# Mutating a nanobody against L-dopachrome isomerase

The target is L-dopachrome isomerase from Ecdysozoa: MPVFSFHTNVSADKVTPDLLKQISSVVARILHKPESYVCVHVVPDQQMIFDGTDGPCGVGVLKSIGGVGGSKNNEHAKALFALIKDHLGIAGNRMYIEFIDIGAADIAFNSRTFA

The starting nanobody, numbered sequentially along its chain: EVQLLESGGGEVQPGGSLRLSCAASGFTVDRYVMSWYRQAPGKQREWVSTILPPGMTGYAESVKGRFTISRDNAKNTLYLQMSSLRAEDTAVYYCAAAPVRNSYDFFDNDDYYDYWGQGTLVTVKP

This is the structural model for those sequences.
Amino acid sequence: MPVFSFHTNVSADKVTPDLLKQISSVVARILHKPESYVCVHVVPDQQMIFDGTDGPCGVGVLKSIGGVGGSKNNEHAKALFALIKDHLGIAGNRMYIEFIDIGAADIAFNSRTFA
Amino acid sequence: EVQLLESGGGEVQPGGSLRLSCAASGFTVDRYVMSWYRQAPGKQREWVSTILPPGMTGYAESVKGRFTISRDNAKNTLYLQMSSLRAEDTAVYYCAAAPVRNSYDFFDNDDYYDYWGQGTLVTVKP
Repeated sequence: MPVFSFHTNVSADKVTPDLLKQISSVVARILHKPESYVCVHVVPDQQMIFDGTDGPCGVGVLKSIGGVGGSKNNEHAKALFALIKDHLGIAGNRMYIEFIDIGAADIAFNSRTFA
Repeated sequence: EVQLLESGGGEVQPGGSLRLSCAASGFTVDRYVMSWYRQAPGKQREWVSTILPPGMTGYAESVKGRFTISRDNAKNTLYLQMSSLRAEDTAVYYCAAAPVRNSYDFFDNDDYYDYWGQGTLVTVKP
């Protein structure tokens, strides 16, 4: 049930199926969860400014029931920032990634929570 | 008192099929994290499959497409339908159960599970 969402002003042409697959695989690996639980959502072509400028930038959120928090987030960030720079050309100092630990009662699948 | 009782193991030819059952008491199977594990002789116990309370399933790469986890809430029973069996599937298969926890750290983590069945032997002839 990990969800990675990423919004960027980078063109949709750069958001390929391969990018989505690689993000999904990386998220599964770093969170130590089956990849079948991962959802990846990338939103390109957005109106965005970072540091007062409109060059390539982005904002991401990694939500998970566990596996995020504390020093673990530095390891997660290292993997995700590298992958995004390599595929979308966004420098690490022009993006944020938020890490959100969601309770099992606060996320649903198939009309039920995970609680 | 929580109990898990596996059945359905046996001897089968390669390419054959078996269905394992795990009858549960003391809790309801759709409110717990329910998993199958297996242990081949001389090897560590390894994760096979999990079904989560909302019905989301997951599988080890070695069994994807061949094994199906399911449950019958009316019978309070967990199942593992195994098909296209191979010699490397020979192992004792264990049913494991735990309540939902905030860590949700069930994946390939024996310590997550509070309750284990006795195991049922599956032998796939070479």

All effects on binding are estimated from computed structures, and none has been tested experimentally.

## Y104F, D105E and F107T

What happens when the binder's CDR3 takes three mutations: Y to F at position 104, D to E at 105 and F to T at 107?

Prediction: Modelled affinity rises, and this variant becomes the baseline. F104 keeps the tyrosine's packing against target M1, I65 and F114 but loses its hydrogen bonds. The longer E105 reaches target G67 and forms a salt bridge with K72, where aspartate had no stable partner. T107 trades contacts with target H32, K33 and P34 for a hydrogen bond to Y37. No single mutation can take the credit.

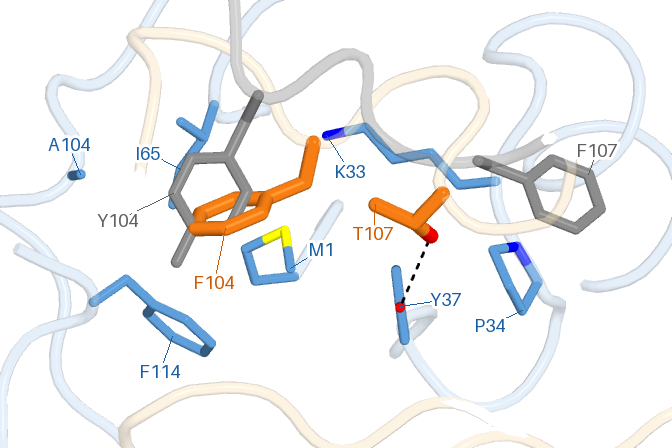
Y104F and F107T, with old side chains gray, new ones orange, and target residues, including M1, Y37, I65 and F114, blue. Each close-up shows one of several predicted models, with close polar atoms joined by dashes; the text follows the consensus of the predictions, so the two can differ.

## P99K

How does P to K at position 99, also in CDR3, fare?

Prediction: The variant is expected to bind more weakly. Neither residue engages the target steadily, yet binder F104 loses target F114 and binder E105 loses target G67. Removing proline may shift the loop.

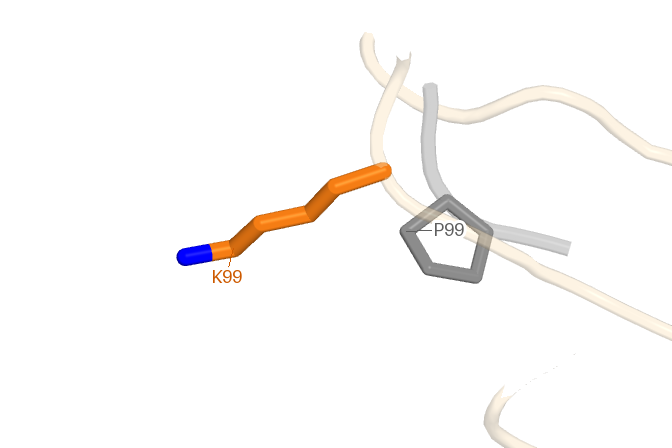
P99K, with no target residue nearby.

## D108P

What about D to P at position 108 in CDR3?

Prediction: Computed affinity rises, so P108 joins the baseline. The aspartate rested against target P34, while proline only grazes H32 and P34. Elsewhere, binder V100 gains target A115, and binder E105 gains target G66 and a backbone hydrogen bond to K33, although binder F104 loses its packing. Proline's restricted backbone may favor this rearrangement.

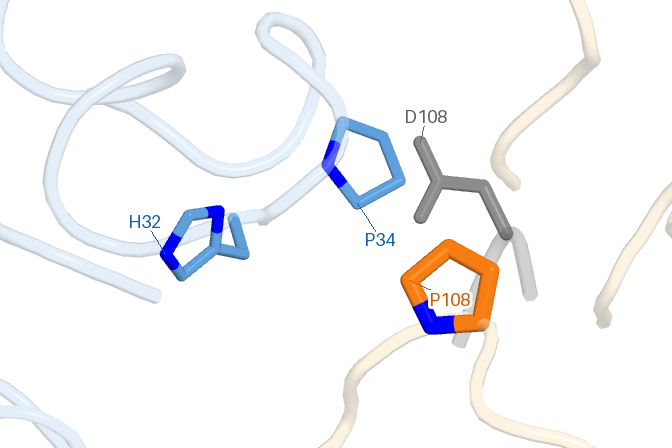
D108P beside target H32 and P34.

## N102D and N109S

Do N to D at position 102 and N to S at 109, both in CDR3, matter?

Prediction: Modelled affinity is essentially unchanged, and the baseline stays. Neither position has a lasting target contact before or after.

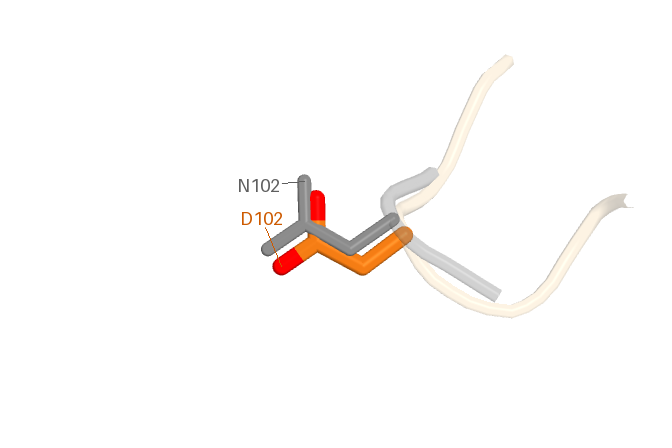
N102D, with no target residue in range.

## P99K, S103G and Y113F

Suppose CDR3 takes P to K at position 99, S to G at 103 and Y to F at 113. What follows?

Prediction: Computed affinity falls sharply. None of the original residues holds the target, and G103 merely brushes target G66. Binder F106 loses target A104, which hardly explains so large a drop.

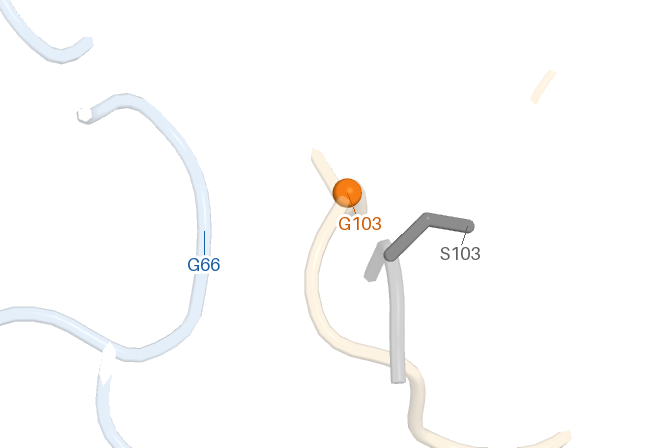
S103G near target G66, with the old binder laid onto the new pose.

## N109S and Y113F

What if N to S at position 109 accompanies Y to F at 113?

Prediction: Much weaker binding is expected. Both positions remain without steady target partners, but binder E105 loses its hydrogen bond to target K33, and binder F106 leaves target A104. The effect appears indirect.

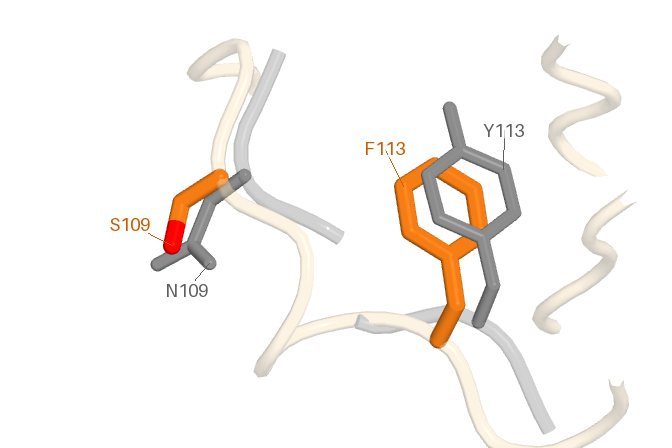
N109S and Y113F, with no target residue nearby.

## P99K and N109S

And P to K at position 99 together with N to S at 109?

Prediction: Modelled affinity falls steeply. Again, neither site grips the target before or after. Binder E105 parts from target K33 and G66, and binder F106 from target A104, suggesting a displaced loop.

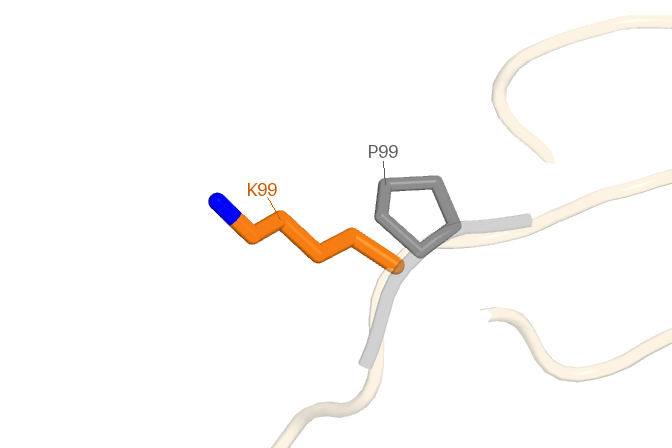
P99K, with no target residue close enough to draw.

## P53E, E105L and F106L

What comes of P to E at position 53 in CDR2, with E to L at 105 and F to L at 106 in CDR3?

Prediction: The variant is predicted to bind far more weakly, and it cannot be placed reliably on the target. In the baseline, P53 makes a backbone hydrogen bond to target R112, E105 pairs with target K72, and F106 nestles among target M1, I65, A104 and F114. Losing the rigidity, the charge or the aromatic ring could each contribute.

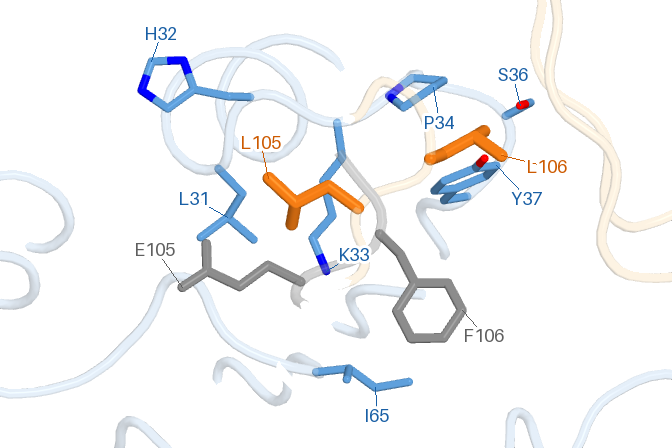
F106L and E105L laid onto the earlier design's pose, near target residues including H32, K33, Y37 and I65.

## N109S

What does N to S at position 109 do alone?

Prediction: Computed affinity falls markedly. Neither residue contacts the target steadily, yet binder V100, E105 and F106 lose their links to target A115, K33 and A104, respectively. The asparagine may support the loop's shape. Since the pairing with N102D is neutral, that mutation apparently compensates, though the contacts do not show how.

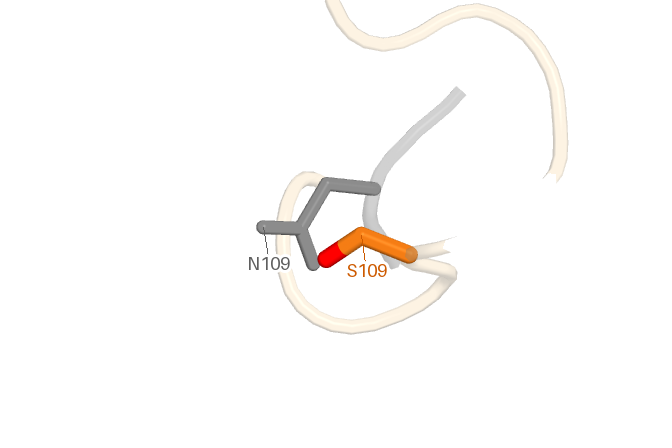
N109S, with no target residue in range.

## F104L and E105V

How does CDR3 respond to F to L at position 104 and E to V at 105?

Prediction: Binding is expected to be much weaker. Position 104 only skims the target either way. Valine, short and uncharged, loses glutamate's contacts with target K33, G66 and K72, and neighboring contacts go too. It plausibly suits this lysine-flanked site poorly, but the two mutations are not separated.

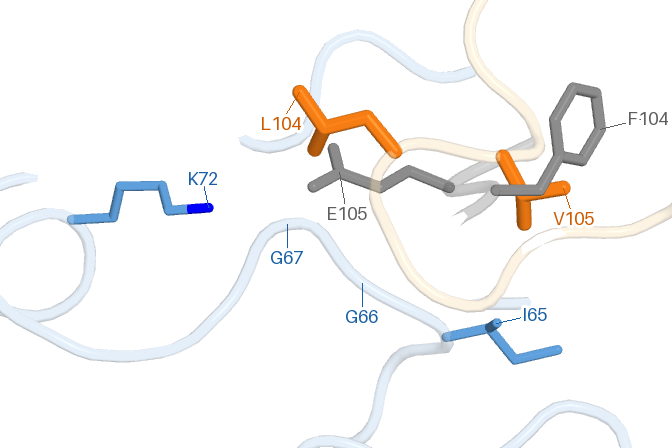
E105V and F104L near target I65, G66, G67 and K72.

## P99K and S103G

What results from P to K at position 99 with S to G at 103?

Prediction: The variant is predicted to bind more tightly and becomes the baseline. Neither site gains a stable contact, so the interface offers no explanation. Glycine's flexibility may accommodate a lysine that was unfavorable alone on an earlier baseline. The much weaker triple variant differs from this one only by Y113F, implicating the loss of binder Y113's hydroxyl.

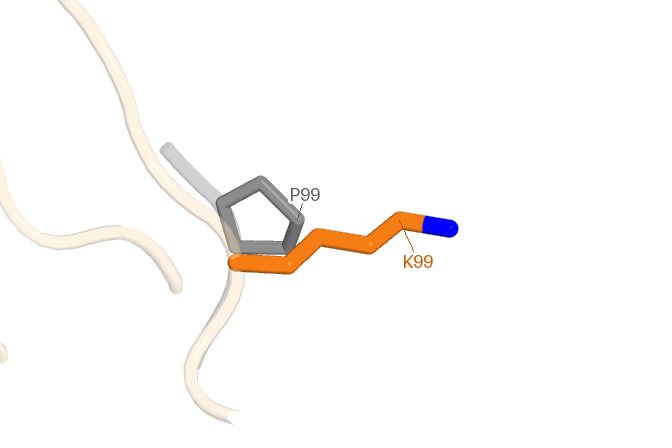
P99K, with no target residue in its vicinity.

## E105S and F106Y

Where do E to S at position 105 and F to Y at 106 lead?

Prediction: Modelled affinity falls sharply. Serine keeps the contacts with target K33 and G66 but loses the K72 salt bridge. Tyrosine hydrogen-bonds to the backbone of target F114, yet stops packing against that residue and target A104. Either the missing charge or a hydroxyl in a nonpolar pocket could be responsible.

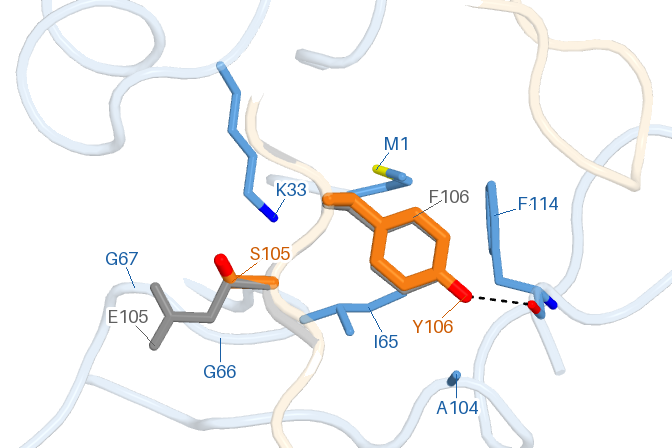
F106Y and E105S among target residues including M1, K33, I65, A104 and F114.

## G58A and E105D

What about G to A at position 58 in CDR2, with E to D at 105?

Prediction: Computed affinity holds about level, and the baseline is retained. Alanine's methyl group turns glancing contact into packing against target P34 and Y37. The shorter aspartate keeps target K33 and G66 but loses the bridge to K72. A gain and a loss may cancel.

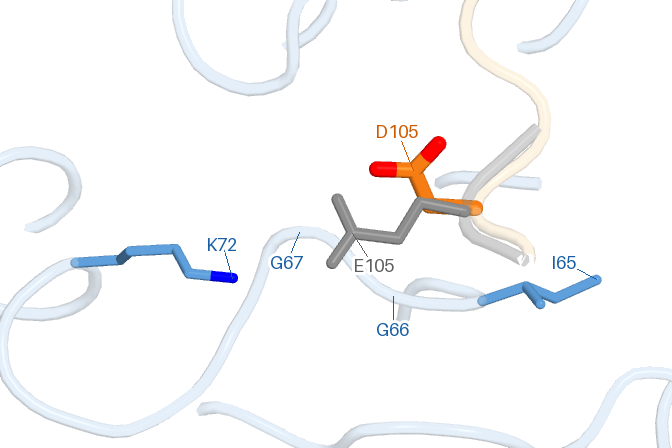
E105D near target I65, G66, G67 and K72.

## G58Q

How does G to Q at position 58 compare?

Prediction: Far weaker binding is expected, with no dependable bound arrangement. Glycine lies just against target P34, S36 and Y37, so glutamine probably lacks room.

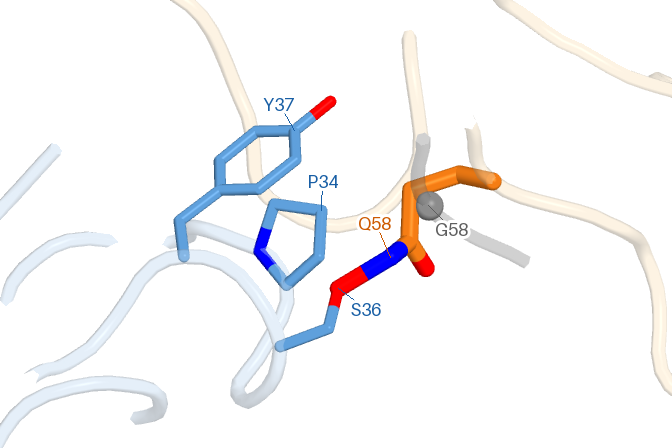
G58Q beside target P34, S36 and Y37.

## G58I and T107Y

What happens with G to I at position 58 and T to Y at 107?

Prediction: Modelled affinity falls steeply, and the binder's placement becomes uncertain. In the baseline, G58 borders target P34 and T107 leans on target K33. Added bulk could crowd either site.

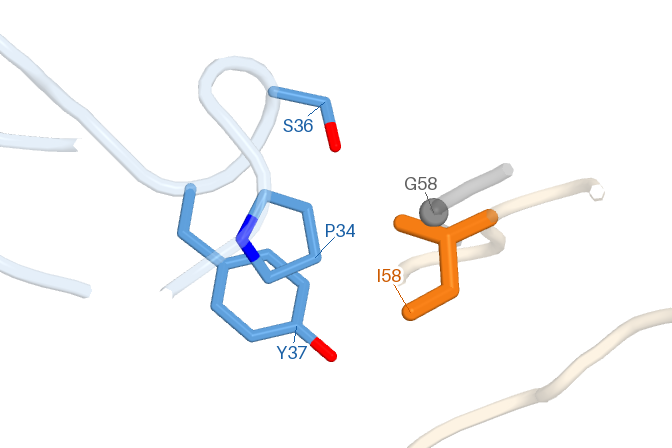
G58I beside target P34, S36 and Y37.

## T107H

Does T to H at position 107 make a difference?

Prediction: The variant is predicted to bind much more weakly. Histidine replaces threonine's packing against target K33 with marginal contacts to L31, H32 and K33, while binder F106 loses target F114. The ring may unsettle its neighbor.

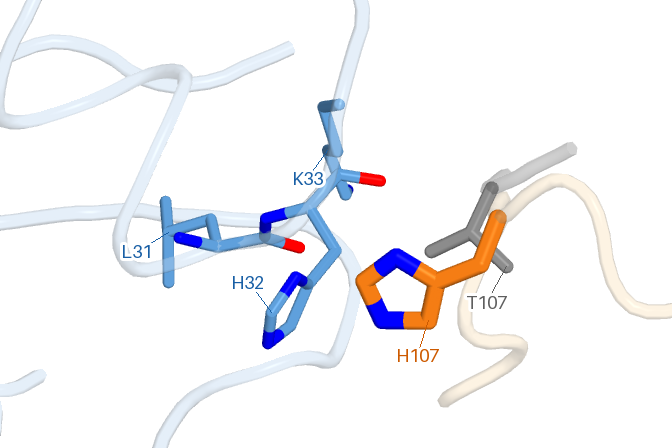
T107H near target L31, H32 and K33.

## T50H

What does T to H at position 50 in CDR2 bring?

Prediction: Computed affinity falls greatly. Threonine scarcely reaches target Y37, whereas histidine both lies against it and hydrogen-bonds to it. These added contacts do not explain the loss; crowding or the cost of burying a polar ring might.

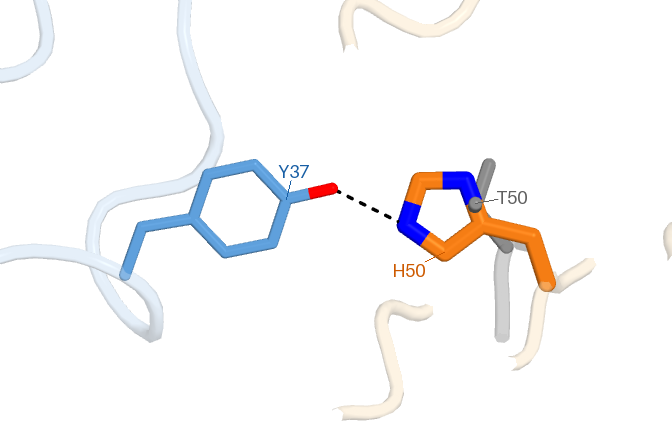
T50H beside target Y37.

## The resulting design

The best design carries Y104F, D105E, F107T, D108P, P99K and S103G, and is predicted, with a confidently modelled interface, to bind far more tightly than the start.

Its sequence: EVQLLESGGGEVQPGGSLRLSCAASGFTVDRYVMSWYRQAPGKQREWVSTILPPGMTGYAESVKGRFTISRDNAKNTLYLQMSSLRAEDTAVYYCAAAKVRNGFEFTPNDDYYDYWGQGTLVTVKP

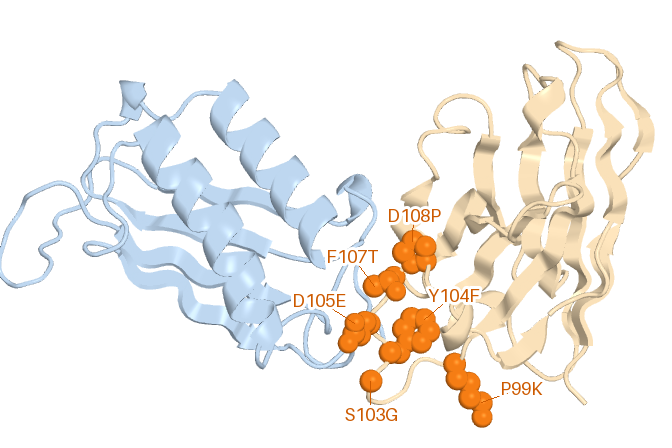
The final complex, with the target pale blue, the binder pale orange and mutated side chains as orange spheres.

## What does this target want from a binder?

The predictions favor nonpolar packing from two loops. In CDR2, binder L52, P54 and M56 cover the target's aromatic Y37, F109 and F114. In CDR3, binder F106 sets its ring among target M1, I65, A104 and F114. Binder W47 and V100 add packing against target P34 and A115, respectively.

Around this core, acidic side chains suit the target's positive charges: binder D30 pairs with target R112, and binder E105 with target K72. Binder P53, P54 and T57 add backbone hydrogen bonds.

The models also favor compact residues at binder positions 50, 58 and 107, along with CDR3 residues that probably shape the loop: K99 with G103, P108, N109 and Y113. They argue against bulk at 58, histidine at 50 or 107, and combinations that remove the acid at 105 or replace F106. Even a residue with no steady target contact can strongly change predicted affinity.